Side-chain replacements in an antibody Fv directed at a DUF5776 domain

The target was a DUF5776 domain-containing protein from Bacillus thuringiensis, possibly represented here by a single domain. Its site spanned strands and loops, mixing aromatic and aliphatic side chains with charged ones. All structures and binding effects described here, however plausible, were computed rather than measured.

Target sequence: MRYDSSYIYFARRKTSNVGRLVVVDTDELWFYGSANWNDKIKTVKKGEAFTILGELQVNGSNMYKCKYFYITANSQFVYVK

Starting Fv: VH: QVQLLESGAELARPGASVKLSCKASGYTSTIVIMQWVRQRPGQGLEWIGAIFAKYGHARYSQKFKGKATLTADTSSSTASMQLSSLASEDSAVYYCARNDDDDDYWGQGTSVTVSS VL: DIQMTQSPSSLSASLGGKVTITCKANQDINGDVAWYQHKPGKGPRLLIYYADFLESGISSRFSGSGSGRDYSFSISNLEPEDAATYYCLQSYSLPYTFGGGTKLEIK

Structure prediction before any mutation:
């Protein structure tokens, strides 16, 4: 999915997953305080779900942006509901 | 309606320390952040730092490292900020906020006045 | 640090009108900008987060847009209670930083 920079009301590029829930699919999973894989805060537990606002690539791997934190977008650890 | 209960105004001398507190109605969400911001007279808003309240993990603006210390007590749903080595430029209104995935609530502000 | 250049610093507008305020970052911040309303004697109030999401309970007269370094915030159908100072805040990189603010007066 690519953004289109030619239009006047360009919003940042959004994936088809925006507005859906990312659900933790492992027993524990780190969440992050910024778009930085070293900025680990704590783990969340399997089944916890958060609203996806966007997706971005951080050092070759994708994160989901949630309202106040970041979490991996890797489908081995999460799924989208 | 959620409200934040903030500690009262502080009058301090240069070099002193003060501790501001901010009590939320509770920490029901898995991830809750307490943020701190200030506004000096005639200036805009400045971000000081934030703490992930349930975990005690604090993040600071570089300007406020060593000046501000953030803590949180989950049993009382209270976040605190200690300001040390106060100087006249620390005179400001300080705001706290409770943020989570659903809600964003801000206090009305606590005045700190540093005078000799 | 990321600098947020907010324009204009003040503006005056008529009831029922529309205003637009901008923030430009000195680097790409991938949409991680929020817009706050601040009135004297009150705490800041979140209006828009992550560039264009409307906070729950906030009027749809408020809107945001932008990408990369360039972000805009608009208020349509201006009402008397919209008189306030408005701030952008970037949350992409520590330390988080506010724009300089825009004081809006309603005539």
């Amino acid at each position: 999915m690519r953004y289109d920079s030619s239009y006047i009301y360009f919003a940042r590029r959004k994936t088809s997953n925006v507005g859906r829930l990312v659900v933790v699919d492992t027993d524990e999973l780190w969440f992050y305080g910024s778009a930085n894989w070293n900025d680990k805060i704590k783990t969340v537990k399997k089944g916890e779900a958060f609203t996806i606002l966007g997706e971005l690539q951080v050092n070759g791997s994708n994160m989901y942006k949630c309202k106040y934190f970041y979490i991996t977008a890797n489908s081995q650890f999460v799924y989208v509901k | 309606q959620v409200q934040l209960l903030e500690s009262g105004a502080e009058l301090a001398r240069p070099g002193a320390s003060v501790k501001l507190s901010c009590k939320a109605s509770g920490y029901t969400s898995t991830i809750v952040i307490m943020q701190w911001v200030r506004q000096r007279p005639g200036q805009g808003l400045e971000w000081i730092g934030a703490i992930f309240a349930k975990y005690g993990h604090a993040r600071y603006s570089q300007k406020f490292k060593g000046k501000a210390t953030l803590t949180a007590d989950t049993s009382s749903s209270t976040a605190s900020m200690q300001l040390s080595s106060l100087a006249s430029e620390d005179s400001a209104v300080y705001y706290c906020a409770r943020n989570d995935d659903d809600d964003d609530y801000w206090g009305q502000g606590t005045s700190v006045t540093v005078s000799s | 640090d990321i600098q947020m250049t907010q324009s204009p610093s003040s503006l005056s507008a008529s009831l029922g009108g529309k205003v637009t305020i901008t923030c430009k970052a000195n680097q790409d911040i991938n949409g991680d900008v929020a817009w706050y309303q601040h009135k004297p004697g009150k705490g800041p109030r979140l209006l828009i987060y992550y560039a264009d999401f409307l906070e729950s309970g906030i009027s749809s007269r408020f809107s945001g847009s932008g990408s990369g370094r360039d972000y805009s915030f608009s208020i349509s159908n201006l009402e008397p209670e919209d008189a306030a100072t408005y701030y952008c805040l970037q949350s992409y990189s520590l330390p988080y930083t506010f724009g300089g603010g825009t004081k809006l007066e309603i005539k």

Numbering is sequential along each chain rather than by an antibody convention. Initially, the heavy chain covered target Phe31, Ile41 and Tyr68, and the light chain lay against target Leu53, Lys65 and Lys67. Each step modified the current lead, the best design up to then, and was compared with it.

Step 1. Replacement of heavy-chain Tyr55 to His, in CDR-H2, was predicted to be neutral for binding. Both rings rested against target Phe31 and Lys42, so the smaller one apparently sufficed. The starting design remained the current lead.

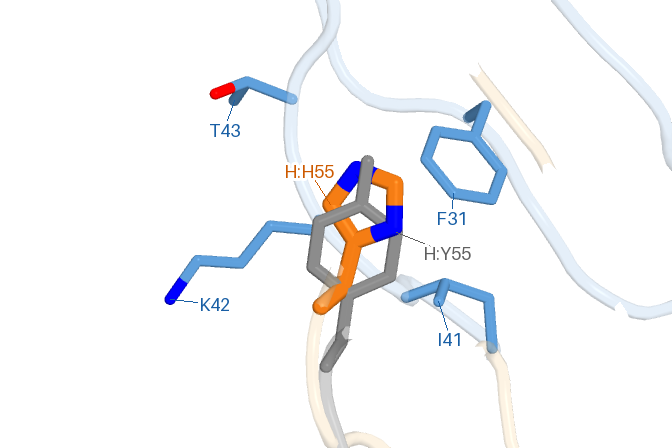
Heavy-chain Tyr55 to His near target Phe31 and Lys42, with the old side chain gray, the new one orange and target residues blue. The close-ups each come from a single predicted structure, whose polar contacts are dashed; the text follows the consensus of the predictions, so the two can differ.

Step 2. With heavy-chain His57 to Phe (CDR-H2) and light-chain Tyr92 to Trp (CDR-L3), the modelled interaction lost much of its strength. The original residues had touched target Ile41 and Ala35, respectively. The variant could not be placed reliably on the target, leaving the cause unknown, and was dropped.

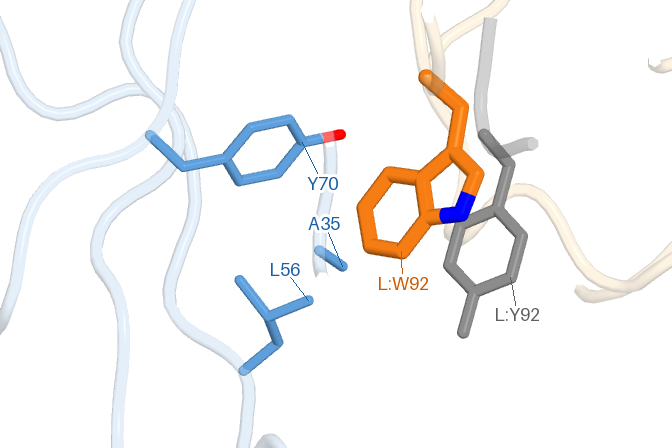
Light-chain Tyr92 to Trp near target Ala35, Leu56 and Tyr70.

Step 3. Light-chain Asp32 to Ser (CDR-L1) with Tyr50 to Trp (CDR-L2) was computed to be unfavorable and was discarded. Serine preserved the hydrogen bond to target Tyr70. Tryptophan kept target Leu53 and Lys65 and reached Cys66, Lys67 and Tyr70, but gave up Arg12. Neither replacement could be blamed individually.

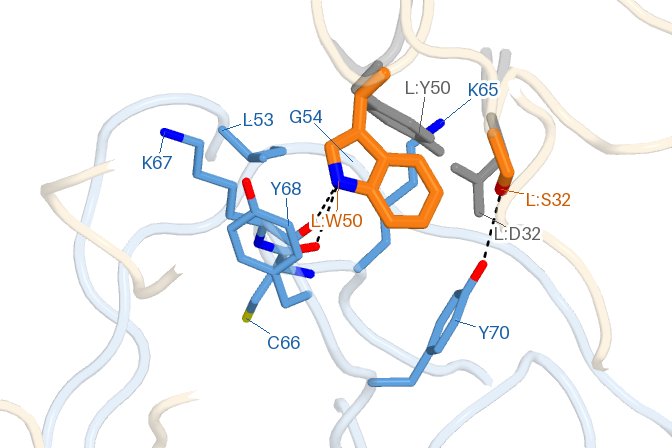
Light-chain Tyr50 to Trp and Asp32 to Ser near target Leu53, Lys65, Cys66, Lys67 and Tyr70.

Step 4. For light-chain Asp52 to Arg, in CDR-L2, predicted binding was essentially unaffected. Salt bridges to target Arg12 and Lys14 disappeared, and arginine only grazed Val18 and Leu53. Those bridges may have contributed little, as is common where water competes for charges. The current lead stood.

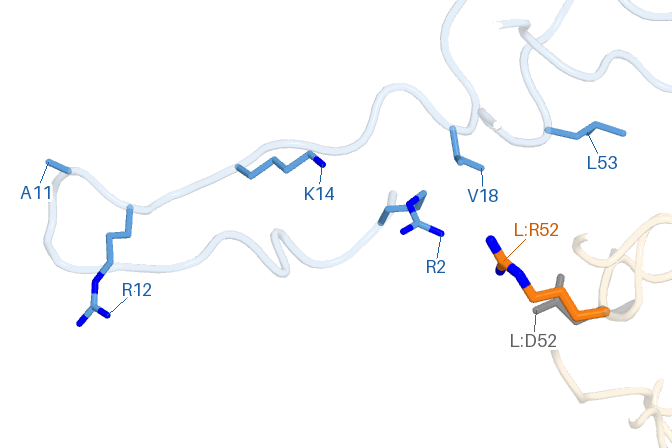
Light-chain Asp52 to Arg near target Arg12, Lys14, Val18 and Leu53.

Step 5. Heavy-chain Asn99 to Thr with Asp101 to Glu, both in CDR-H3, left predicted affinity about level. Threonine met target Tyr68 as asparagine had. The longer glutamate settled against target Phe50 and hydrogen-bonded to Thr51, which aspartate had scarcely reached. These additions brought no evident net benefit, and the pair was not kept.

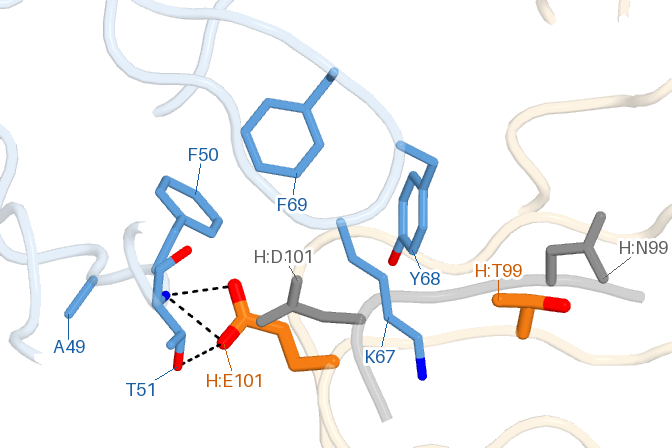
Heavy-chain Asn99 to Thr and Asp101 to Glu near target Phe50, Thr51 and Tyr68.

Step 6. Heavy-chain Asp102 to Glu, also in CDR-H3, appeared neutral for binding in the model and was not retained. Either acid merely brushed target Lys67, so the extra length apparently found no partner.

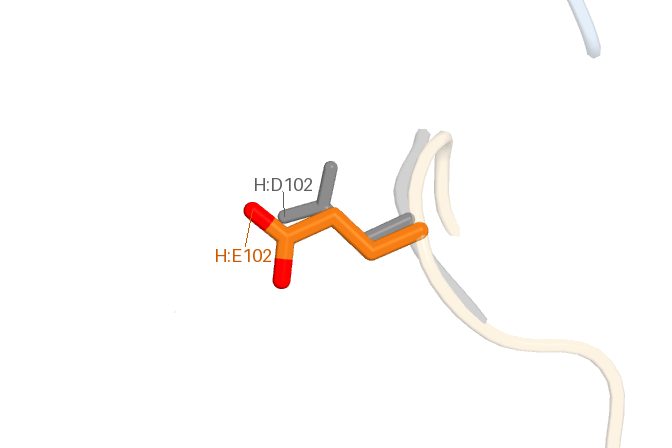
Heavy-chain Asp102 to Glu, with no target residue close enough to be drawn.

Step 7. With heavy-chain Phe52 to Tyr (CDR-H2) and light-chain Gly31 to Tyr (CDR-L1), the predicted interaction gained strength. The heavy-chain ring still covered target Phe31 and Ile41, while the light-chain tyrosine lay against Arg12, which glycine had hardly reached. Light-chain Asp52 also gained a salt bridge to target Arg13. Added packing may have helped, but neither replacement was tested alone. Both entered the current lead.

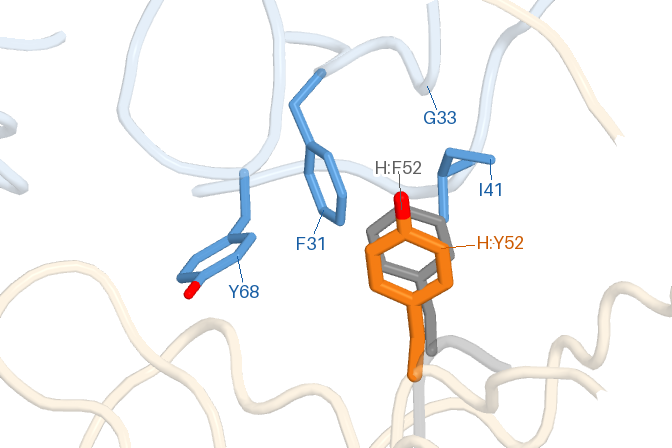
Heavy-chain Phe52 to Tyr near target Phe31, Ile41 and Tyr68.

Step 8. Light-chain Asn30 to Ile (CDR-L1) with Tyr50 to Ala was unfavorable in the prediction and was set aside. Isoleucine lost asparagine's contact with target Phe10. Alanine still touched target Leu53 but no longer packed against Arg12 or Lys65. Reduced coverage was a plausible cause, though the two effects could not be separated.

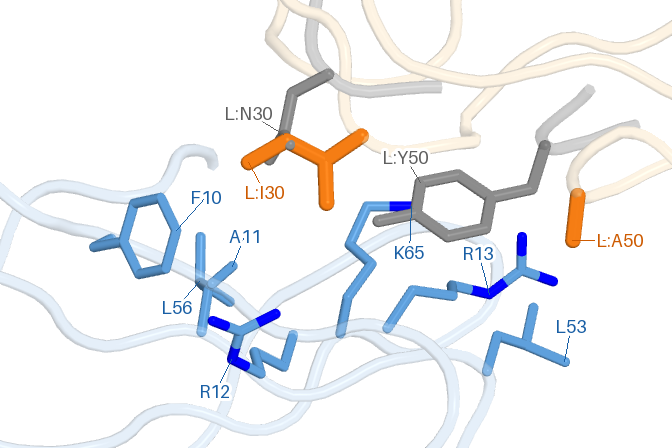
Light-chain Tyr50 to Ala and Asn30 to Ile near target Phe10, Arg12, Leu53 and Lys65.

Step 9. On replacement of heavy-chain Tyr55 to Asn, predicted binding suffered. Asparagine stayed beside target Lys42 and hydrogen-bonded to the Ile41 backbone, but left Phe31. The new bond apparently could not make up for the lost ring contact, and tyrosine stayed.

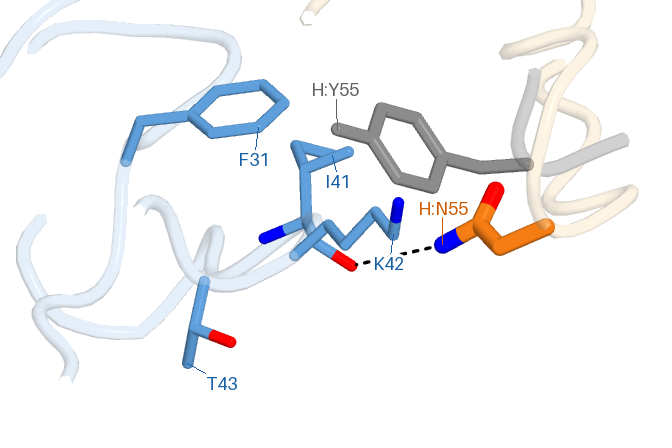
Heavy-chain Tyr55 to Asn near target Phe31, Ile41 and Lys42.

Step 10. Heavy-chain Tyr55 to Trp gave a predicted gain in affinity and was adopted. The partners remained target Phe31 and Lys42, but the broader indole probably covered the phenyl ring and the lysine's hydrocarbon stem more fully.

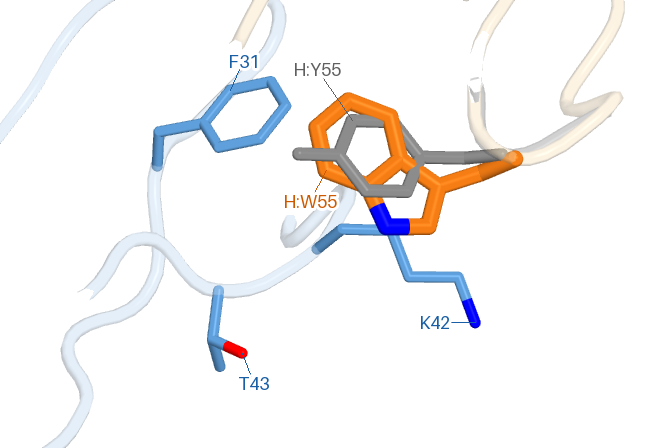
Heavy-chain Tyr55 to Trp near target Phe31, Lys42 and Thr43.

Step 11. Heavy-chain Asn99 to Val was predicted to benefit binding and joined the current lead. Both residues met target Tyr68, against which heavy-chain Asp104 now packed as well. A compact nonpolar group may have suited that ring better than an amide; the similarly shaped threonine of step 5 was polar and had not been tested alone.

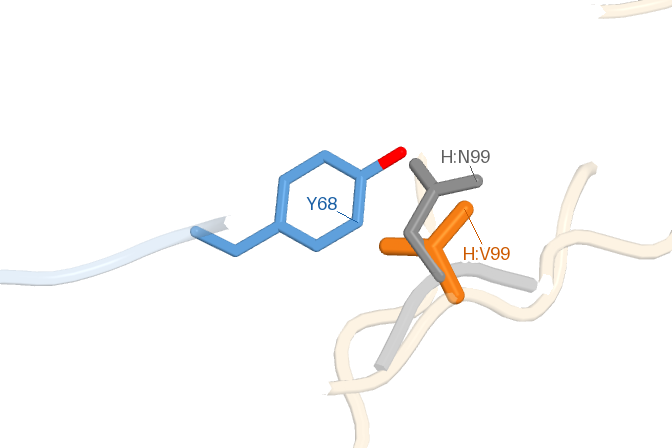
Heavy-chain Asn99 to Val beside target Tyr68.

Step 12. With heavy-chain Asp100 to Asn, in CDR-H3, the modelled interaction kept roughly its strength. Both residues only skimmed target Lys67 and Tyr68, suggesting that this charge mattered little. A backbone hydrogen bond between heavy-chain Asp102 and target Lys67 disappeared without evident cost. The current lead was unchanged.

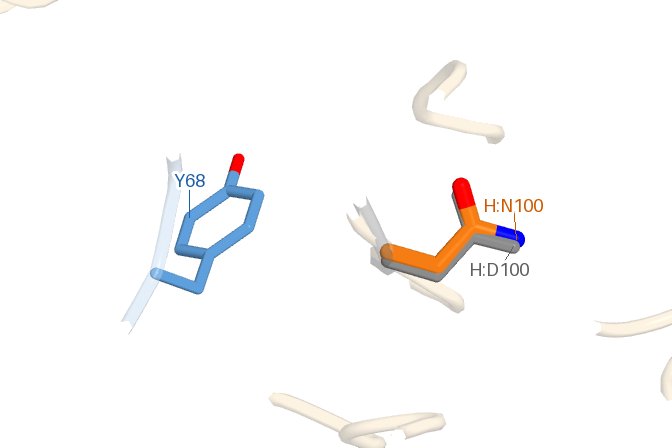
Heavy-chain Asp100 to Asn near target Tyr68.

Step 13. Light-chain Tyr50 to Glu was computed to be unfavorable and was discarded. Glutamate formed a salt bridge with target Lys65 and kept Leu53, but lost the ring's packing on Arg13, its loop partner in the current lead. Heavy-chain Asp104 also lost its salt bridge to target Lys67. Charge pairing seemed a poor substitute for tyrosine's fit.

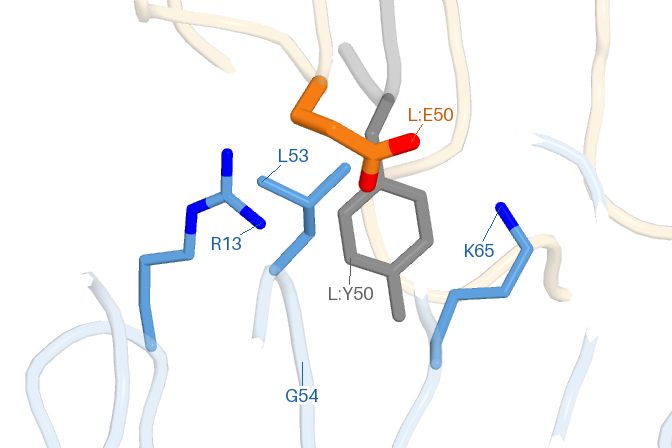
Light-chain Tyr50 to Glu near target Arg13, Leu53 and Lys65.

Step 14. With heavy-chain Trp55 to Gln, predicted binding suffered greatly, and tryptophan was retained. Glutamine still touched target Phe31 and Lys42, so the partners alone did not explain the loss. A flexible amide presumably covered them less well than a rigid ring.

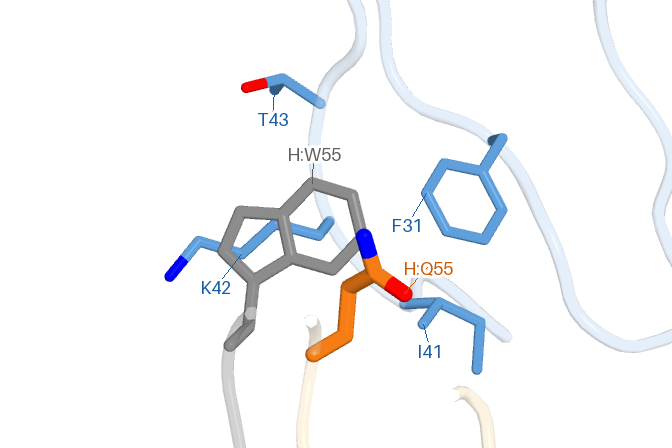
Heavy-chain Trp55 to Gln near target Phe31 and Lys42.

Step 15. Heavy-chain Trp55 to Tyr produced a predicted loss of affinity and was not kept. This reversion preserved contact with target Phe31 and Lys42, and it confirmed the preference for tryptophan with heavy-chain Val99 present.

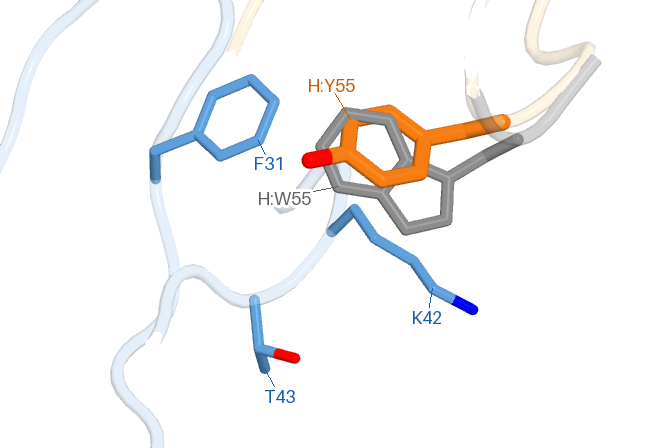
Heavy-chain Trp55 to Tyr near target Phe31, Lys42 and Thr43.

Step 16. Light-chain Tyr49 to Val, in the framework, was predicted to be detrimental to binding and was dropped. Valine kept target Leu53 but no longer reached Lys67, and heavy-chain Asp104 lost its bonds to target Lys67 and Tyr68. The tyrosine may have held the lysine in position for the heavy chain.

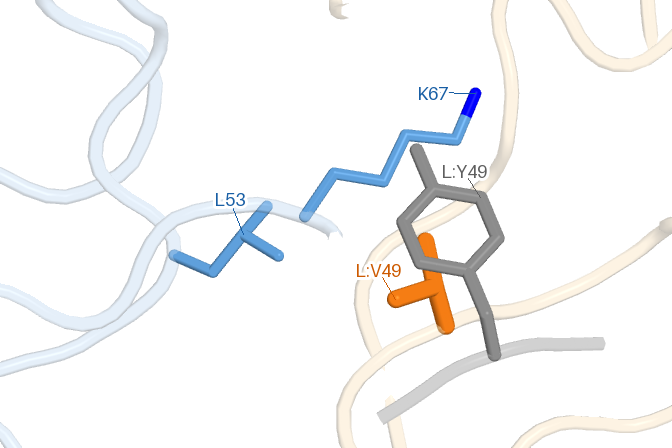
Light-chain Tyr49 to Val near target Leu53 and Lys67.

Step 17. With heavy-chain Arg59 to His, in CDR-H2, the modelled interaction became far weaker, so arginine stayed. It had formed a salt bridge with target Asp39 and lain against Gly33 and Ile41. Histidine, shorter and mostly uncharged, only grazed Ile41, suggesting that reach, charge or both were needed.

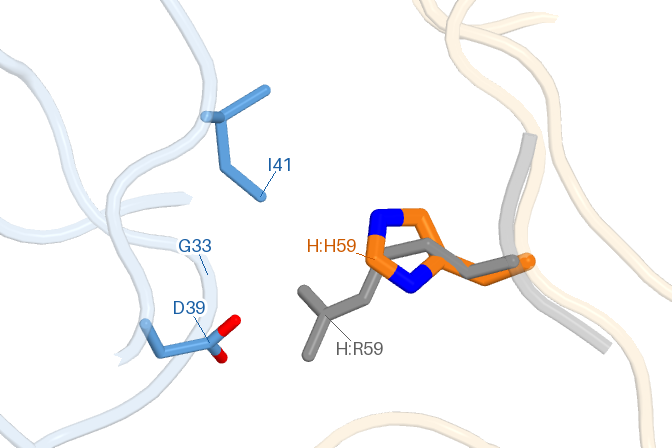
Heavy-chain Arg59 to His near target Gly33, Asp39 and Ile41.

Step 18. Heavy-chain Val99 to Lys was unfavorable in the prediction and was discarded. Lysine still met target Tyr68, but heavy-chain Asp102 and Asp104 lost their bonds to target Lys67. The added positive charge may have repelled that residue or competed for its partners.

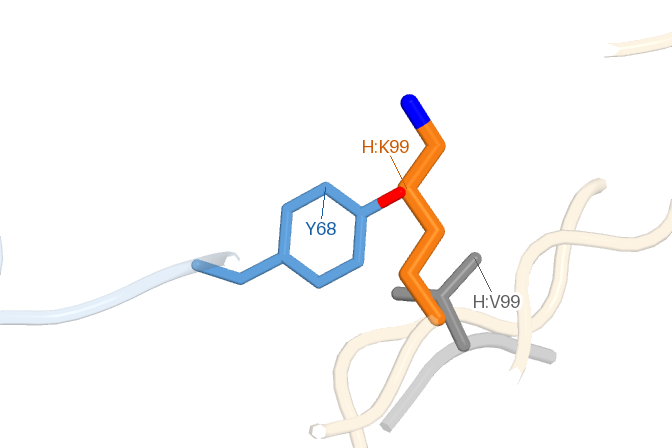
Heavy-chain Val99 to Lys beside target Tyr68.

The best design overall was that of step 11, combining heavy-chain Tyr52, Trp55 and Val99 with light-chain Tyr31. It was predicted to bind far better than the starting Fv, and its interface was modelled with confidence.

Final Fv: VH: QVQLLESGAELARPGASVKLSCKASGYTSTIVIMQWVRQRPGQGLEWIGAIYAKWGHARYSQKFKGKATLTADTSSSTASMQLSSLASEDSAVYYCARVDDDDDYWGQGTSVTVSS VL: DIQMTQSPSSLSASLGGKVTITCKANQDINYDVAWYQHKPGKGPRLLIYYADFLESGISSRFSGSGSGRDYSFSISNLEPEDAATYYCLQSYSLPYTFGGGTKLEIK

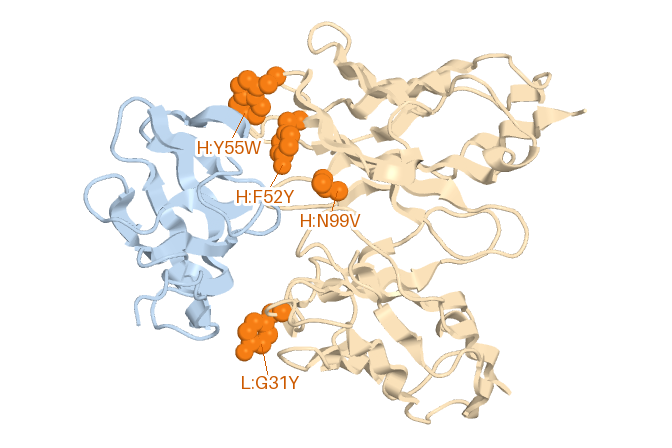
The final complex, with the target pale blue, the binder pale orange and side chains differing from the start shown as orange spheres.

In the heavy chain, the predictions favored a ring at position 55, preferably tryptophan, against target Phe31 and Lys42; arginine at 59, reaching target Asp39; and compact, nonpolar valine at 99, against target Tyr68. In the light chain, they favored tyrosines at 49 and 50, covering target Leu53 and the neighboring basic side chains. Tyrosines at heavy-chain 52 and light-chain 31 were supported only as a pair. Heavy-chain Ile31, on the hydrophobic patch around target Phe50, and Asp104, engaging target Lys67 and Tyr68, also carried the modelled interface but were never varied.

The replacements tried at heavy-chain 100 and 102 and light-chain 52 mattered little. The predictions argued against amides at heavy-chain 55, histidine at 59, lysine at 99 and, more generally, surrendering aromatic packing for a new hydrogen bond or salt bridge.